Biochemist: The target is a tail assembly chaperone from Pseudomonadota, or possibly one domain of it: MAKIKSLVGAPPEFHLPIALKDLDGSDAEVIFKCVGRTLRDWHPLAIKRITDDANAMLEVEEAREALEAKSDEPAAAAPKRKTKATRFEISDEDLQQSIDKGLVQTTEIIREVATGWDLDDEFTDANIALLCSRFPGVHQKLWQAYDARIRGDRLGN

The starting design is a minibinder of 80 residues: SREEKLIFIAKVLVRAFMDDGMGKDDITVEEADNAVITAKKNDDGTITATATVTTDEGTTVYEYIVRIEDGEFIDIERIK

Co-folded model of the target and the binder:
Amino acid sequence: MAKIKSLVGAPPEFHLPIALKDLDGSDAEVIFKCVGRTLRDWHPLAIKRITDDANAMLEVEEAREALEAKSDEPAAAAPKRKTKATRFEISDEDLQQSIDKGLVQTTEIIREVATGWDLDDEFTDANIALLCSRFPGVHQKLWQAYDARIRGDRLGN
Amino acid sequence: SREEKLIFIAKVLVRAFMDDGMGKDDITVEEADNAVITAKKNDDGTITATATVTTDEGTTVYEYIVRIEDGEFIDIERIK
Repeated sequence: MAKIKSLVGAPPEFHLPIALKDLDGSDAEVIFKCVGRTLRDWHPLAIKRITDDANAMLEVEEAREALEAKSDEPAAAAPKRKTKATRFEISDEDLQQSIDKGLVQTTEIIREVATGWDLDDEFTDANIALLCSRFPGVHQKLWQAYDARIRGDRLGN
Repeated sequence: SREEKLIFIAKVLVRAFMDDGMGKDDITVEEADNAVITAKKNDDGTITATATVTTDEGTTVYEYIVRIEDGEFIDIERIK
């Protein structure tokens, strides 16, 4: 049982086991070496990715409205024939695509919270992508478990 | 209108927040993707959103607040 010696900061790292299911239904586990953070340091990082995506969508729509007001179109990258539309009509496809790209930066998500793992393979962008290809959703499982540990949900309930 | 645009994007932000599992322990990505989300702008400029999630065990309603400063989204928080 360890005594708390200082209220300043968080442990510099901790290990987080992530349970996974392989395609044949067998159990697997990866233990990530995670960056220690206080909740105060973690919360803005956790939110920023999502709010950045929302603000990017807003910026695109405001730029589009400004172009419509000027009645001027760039020749090469012109948006297709937007029939505008006025009521705010980002197509579901365009919006989904933008969100998917922002949310599918799986390597960045994993590197935000982890610096290593217990696998024999080196912790590299290529091997992180291989892990995510074999175990879809591992980045989200890691992120959720990391967030829960930082928030102390097991303690603050 | 700008207000309608903000409300629409806030709903997308809430669904992304749910899909990423922030503040949620028991919702799968599929259940979050199928949630029904409604939202309205409050007098103070924040947006309150309600997500209705249906599972085999029943229906759960979650509530979120989305904060906007200087015309930009700055935060989302689950409040129920």

How does it sit on the target?

Structural biologist: All the structures and binding effects here come from computation rather than experiment. The binder's first helix lays Leu6, Ile9, Val12, Leu13 and Phe17 along a nonpolar helical stripe formed by the target's Ile47, Ile50, Ala54, Met57 and Leu58. The binder's Arg2 and Lys5 pair with target Glu62 and Glu65, while the loop after that helix and the fourth strand add further contacts.

Biochemist: What comes of changing the binder's phenylalanine 8 to lysine and aspartate 20 to serine?

Structural biologist: The calculation favors the pair, so both carry forward. On the first helix, Phe8 only grazes target Ile90, whereas Lys8 rests against target Leu58. Ser20 touches target Trp143 more lightly than Asp20 does. The whole binder also shifts, losing its salt bridges from Arg2 and Lys5, so neither mutation can take the credit alone.

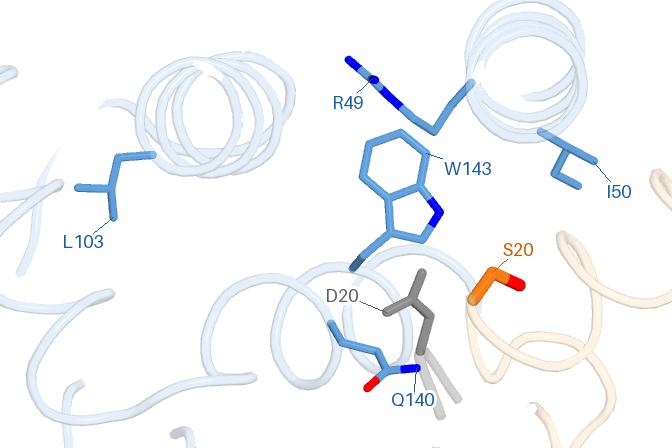
Aspartate 20 to serine, with the old side chain gray, the new one orange, and target residues including Gln140 and Trp143 blue. Throughout, dashed lines are the polar contacts of just the one model drawn; some don't hold up in repeat predictions, and the text doesn't count them.

Biochemist: And arginine 15 to aspartate?

Structural biologist: Against the best design so far, it is strongly disfavored. Arg15, on the first helix, only brushes target Met57, yet the variant has no reliable placement. That contact doesn't explain so large an effect.

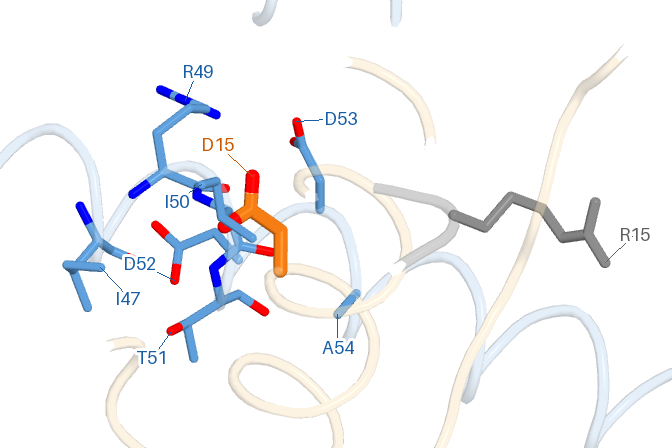
Arginine 15 to aspartate, overlaid on the earlier pose, with target Ile50, Asp53 and Ala54.

Biochemist: What about serine 20 to threonine?

Structural biologist: This step is favored and kept. Both residues lightly touch target Gln140 and Trp143, but threonine also reaches target Ile50. Its extra methyl group may suit that partly nonpolar spot.

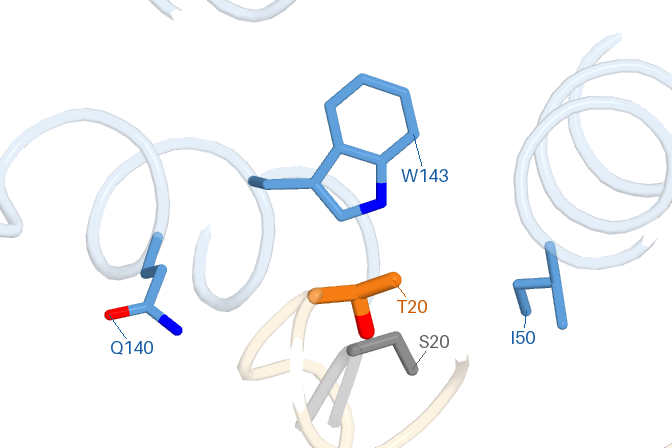
Serine 20 to threonine, with target Ile50, Gln140 and Trp143.

Biochemist: Methionine 22 to leucine, with phenylalanine 73 to asparagine?

Structural biologist: The calculation strongly disfavors them and finds no dependable pose. The binder's loop residue Met22 lies against target Ala46, Trp143 and Asp147, and Phe73, on the fourth strand, covers target Ile47 and Ile50. Branched leucine may fit poorly, or polar asparagine may leave the isoleucines uncovered.

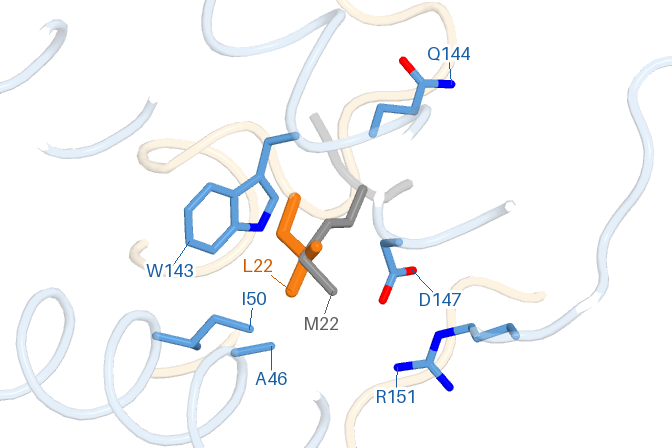
Methionine 22 to leucine, overlaid on the earlier pose, with target Ala46, Trp143 and Asp147.

Biochemist: How about isoleucine 9 to valine and methionine 18 to serine?

Structural biologist: They are strongly disfavored, leaving the binder's position uncertain. In the first helix, Ile9 just reaches target Leu58 and Met18 skims target Gln140, which is too little to account for the result.

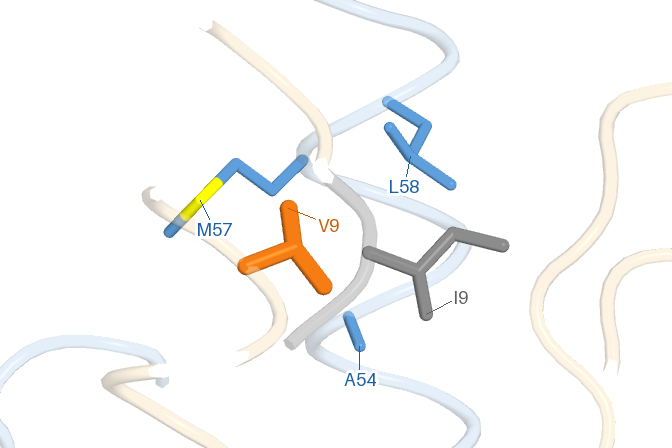
Isoleucine 9 to valine, with target Ala54, Met57 and Leu58.

Biochemist: Lysine 8 to glutamine, plus isoleucine 9 to glutamate?

Structural biologist: Again the step is strongly disfavored, with no settled pose. By now Lys8 forms salt bridges with target Glu61 and Glu65, which neutral glutamine cannot make. Glu9 would also put a charge near target Leu58. Either could be costly.

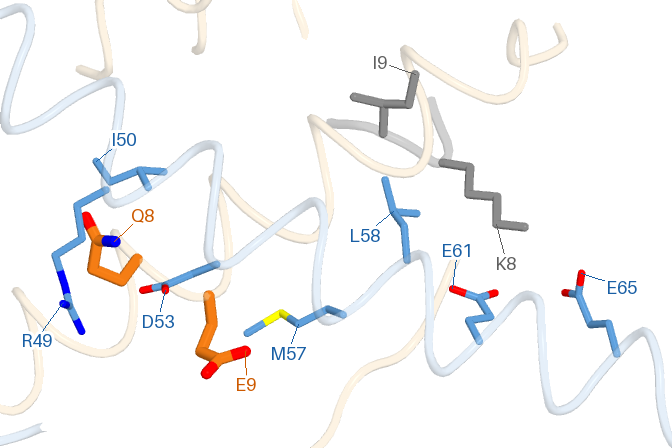
Lysine 8 to glutamine and isoleucine 9 to glutamate, overlaid on the earlier pose, with target Leu58, Glu61 and Glu65.

Biochemist: What of lysine 8 to arginine and phenylalanine 73 to leucine?

Structural biologist: The pair is favored by the calculation, and both stay. Arg8 preserves the bridges to target Glu61 and Glu65, Leu73 still covers target Ile47 and Ile50, and the binder's Ala16 now meets that same Ile50. Similar chemistry in different shapes may fit better, though the mutations' shares can't be separated.

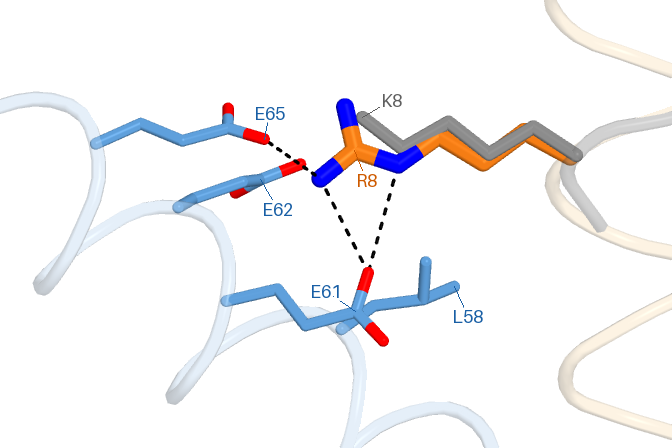
Lysine 8 to arginine, with target Leu58, Glu61 and Glu65.

Biochemist: Methionine 18 to asparagine and leucine 73 to tryptophan?

Structural biologist: That combination is strongly disfavored, and no convincing arrangement emerges. Tryptophan may be too bulky where Leu73 meets target Ile47 and Ile50. However, both steps replacing Met18 fare badly, despite its faint contact with target Gln140.

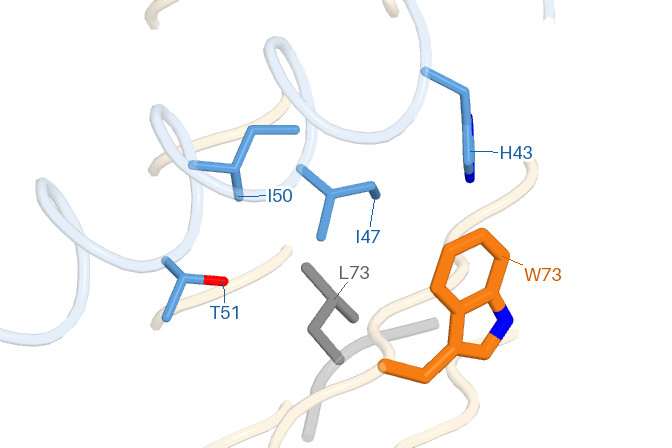
Leucine 73 to tryptophan, overlaid on the earlier pose, with target Ile47 and Ile50.

Biochemist: What does valine 12 to alanine do?

Structural biologist: The calculation is about neutral, so valine stays. Alanine keeps target Ala54 and Leu58 but loses Met57. The binder's Arg15, a helical turn away, picks up that methionine, perhaps compensating.

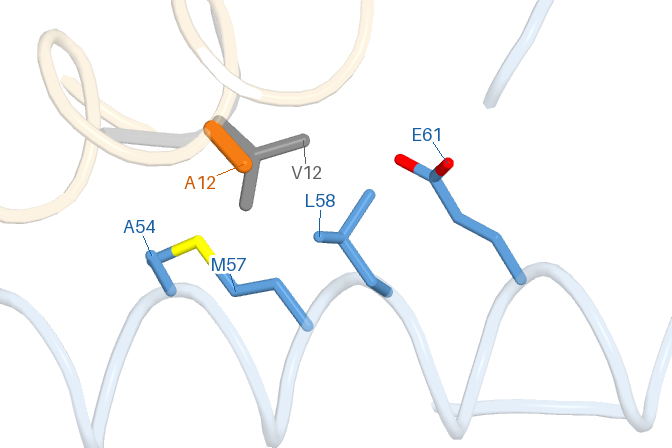
Valine 12 to alanine, with target Ala54, Met57 and Leu58.

Biochemist: And threonine 20 to serine with lysine 24 to glutamate?

Structural biologist: Those are disfavored. In the binder's loop, Lys24 pairs with target Asp153. Glu24 pairs with target Arg151 instead, but sits near the aspartate's like charge, which may repel it. Serine also undoes the earlier favored mutation, giving up the light touch on target Ile50.

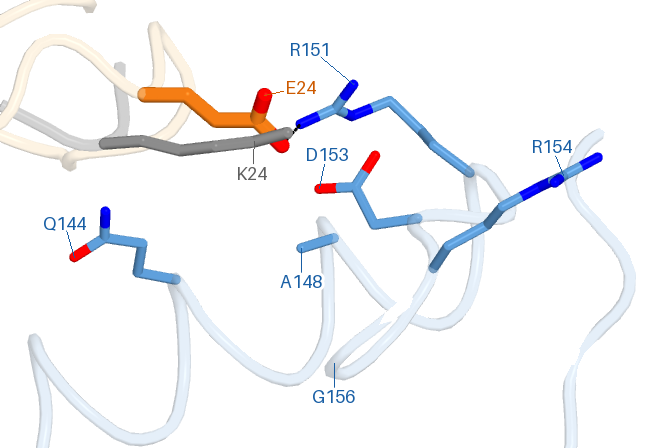
Lysine 24 to glutamate, with target Arg151 and Asp153.

Biochemist: Arginine 8 to valine and aspartate 75 to tyrosine?

Structural biologist: The calculation disfavors this step. Val8 makes no lasting contact, forfeiting the bridges to target Glu61 and Glu65. On the fourth strand, Tyr75 trades packing against target His43 for a glancing contact with Ile47. Both losses could matter.

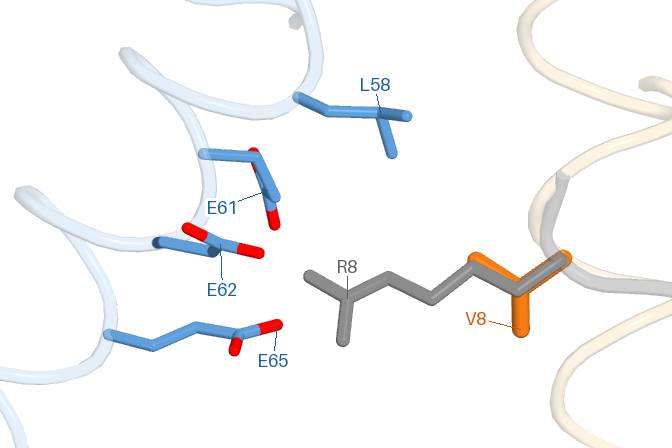
Arginine 8 to valine, with target Leu58, Glu61 and Glu65.

Biochemist: How do leucine 73 to tyrosine and aspartate 75 to glutamate fare?

Structural biologist: They are strongly disfavored, and the binder can't be placed with confidence. Tyrosine's hydroxyl may be unwelcome beside target Ile47 and Ile50, or the longer glutamate may sit badly against target His43.

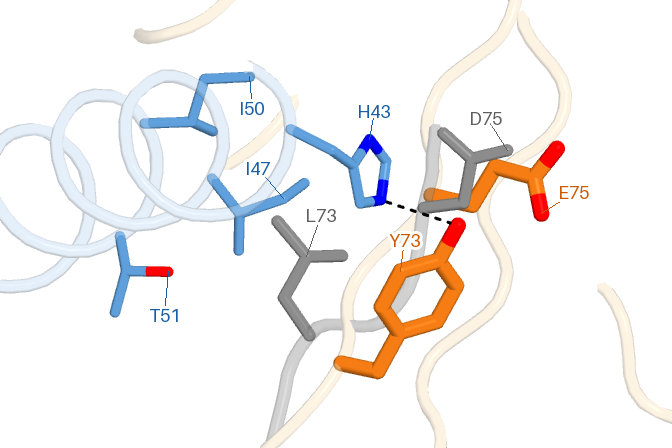
Leucine 73 to tyrosine and aspartate 75 to glutamate, with target His43, Ile47 and Ile50.

Biochemist: Arginine 8 to tyrosine, alongside isoleucine 74 to leucine?

Structural biologist: The calculation strongly disfavors these too. Tyr8 holds none of arginine's contacts. On the fourth strand, Ile74's backbone hydrogen bond to target His43 gives way to a slight touch on target Thr51, and the binder's Lys24 parts from target Asp153. Such scattered losses suggest a disturbance across the interface.

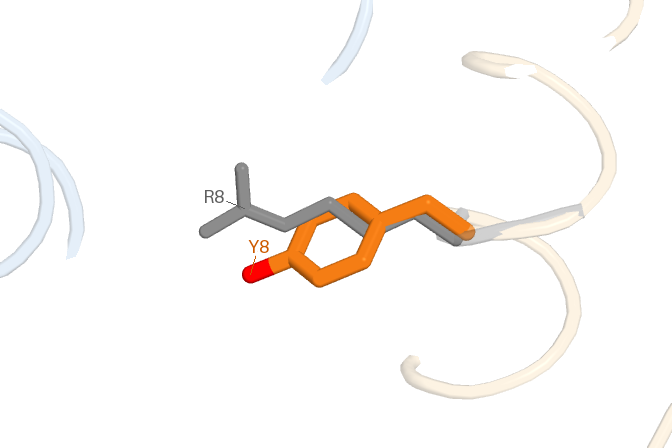
Arginine 8 to tyrosine, with the old binder overlaid on the new pose and no target residue near enough to draw.

Biochemist: What about arginine 8 to glutamine and aspartate 26 to asparagine?

Structural biologist: This pair is disfavored. Gln8 lets go of target Leu58, Glu61 and Glu65, while binder loop position 26 has no consistent contact either way. That fits a role for positive charge at position 8, without isolating it.

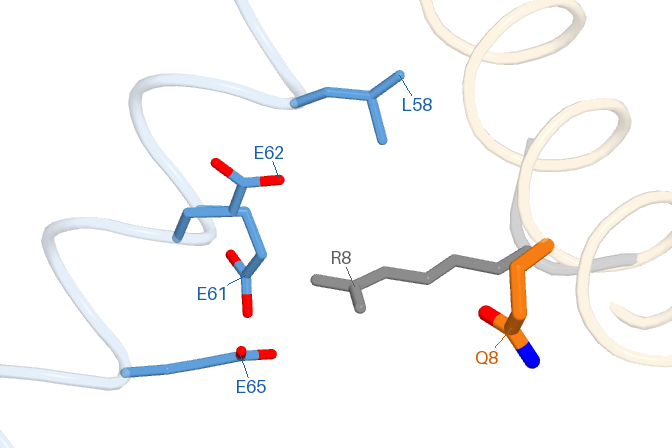
Arginine 8 to glutamine, with target Leu58, Glu61 and Glu65.

Biochemist: Aspartate 19 to arginine and valine 29 to glutamate?

Structural biologist: Together they are strongly favored and join the best design so far. Arg19, on the first helix, retains a backbone hydrogen bond to target Gln140. On the second helix, Val29 merely grazes target His139, whereas Glu29 lies against it and forms a hydrogen bond. The binder's Thr20 and Lys24 also gain packing against target Arg49 and Gln144, respectively. These additions plausibly help, but neither mutation is seen alone.

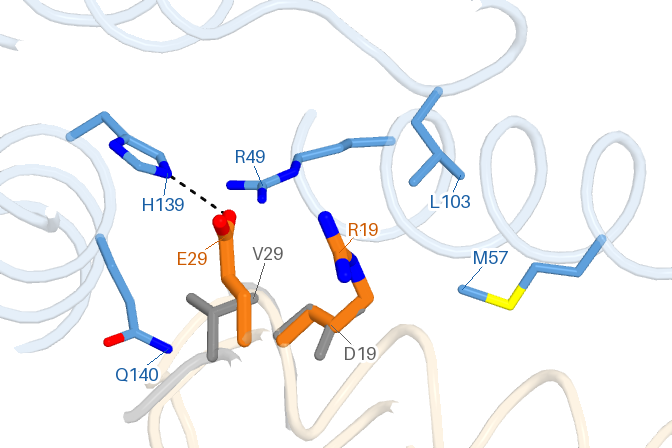
Aspartate 19 to arginine and valine 29 to glutamate, with target Arg49, His139 and Gln140.

Biochemist: And threonine 28 to glycine?

Structural biologist: The calculation has no real preference, so threonine remains. Either loop residue only skims target Gln140, suggesting this side chain contributes little.

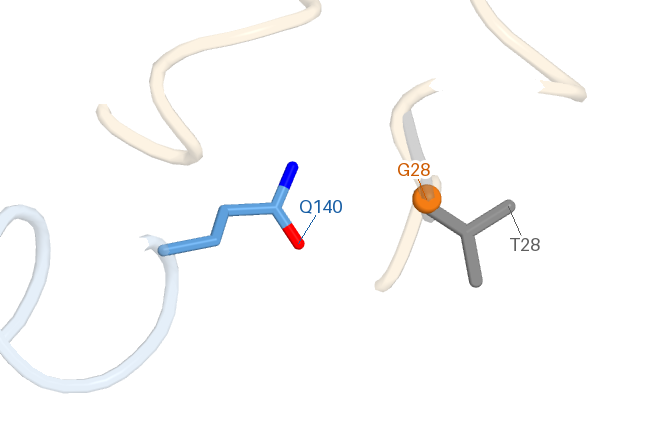
Threonine 28 to glycine, with target Gln140.

Biochemist: Glycine 21 to glutamine, with isoleucine 76 to glycine?

Structural biologist: The step is strongly disfavored, yielding no trustworthy pose. Gly21 lightly touches target Gln140 and Gln144, and Ile76 brushes target Ile50, so contacts explain little. The binder's loop may need glycine's flexibility, or its fourth strand may suffer from gaining it.

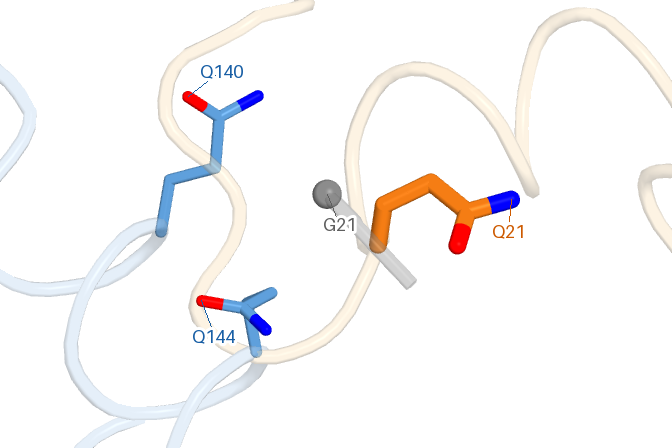
Glycine 21 to glutamine, overlaid on the earlier pose, with target Gln140 and Gln144.

Biochemist: Which design ranks best overall?

Structural biologist: The one carrying Arg8, Arg19, Thr20, Glu29 and Leu73, which the calculation strongly favors over the start and models with a confident interface: SREEKLIRIAKVLVRAFMRTGMGKDDITEEEADNAVITAKKNDDGTITATATVTTDEGTTVYEYIVRIEDGELIDIERIK

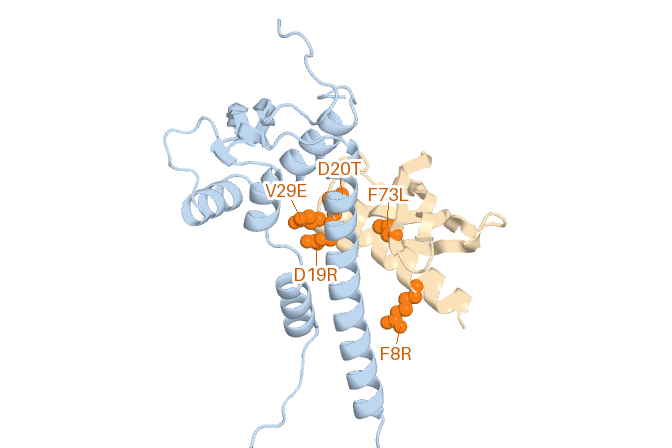
The final complex, with the target pale blue, the binder pale orange and side chains that differ from the start as orange spheres.

Biochemist: So what does this target want from a binder?

Structural biologist: The predictions favor a nonpolar center with matched polar edges. The binder's Val12, Leu13, Ala16, Phe17 and Leu73 cover the target's stripe from Ile47 to Leu58, and its Met22 lies against target Ala46 and Trp143. Alanine serves about as well at position 12, while threonine is preferred to serine at 20.

At the edges, they favor a long positive side chain at 8 for target Glu61 and Glu65, lysine at 24 for target Asp153, and glutamate at 29 for target His139, in company with binder Arg19. Backbone hydrogen bonds tie binder positions 19 and 27 to target Gln140, and 74 to target His43.

The predictions argue against aspartate at 15. From paired mutations, and so less certainly, they also discourage a neutral residue at 8, an acid at 9 or 24, asparagine, tyrosine or tryptophan at 73, and small polar replacements for Met18.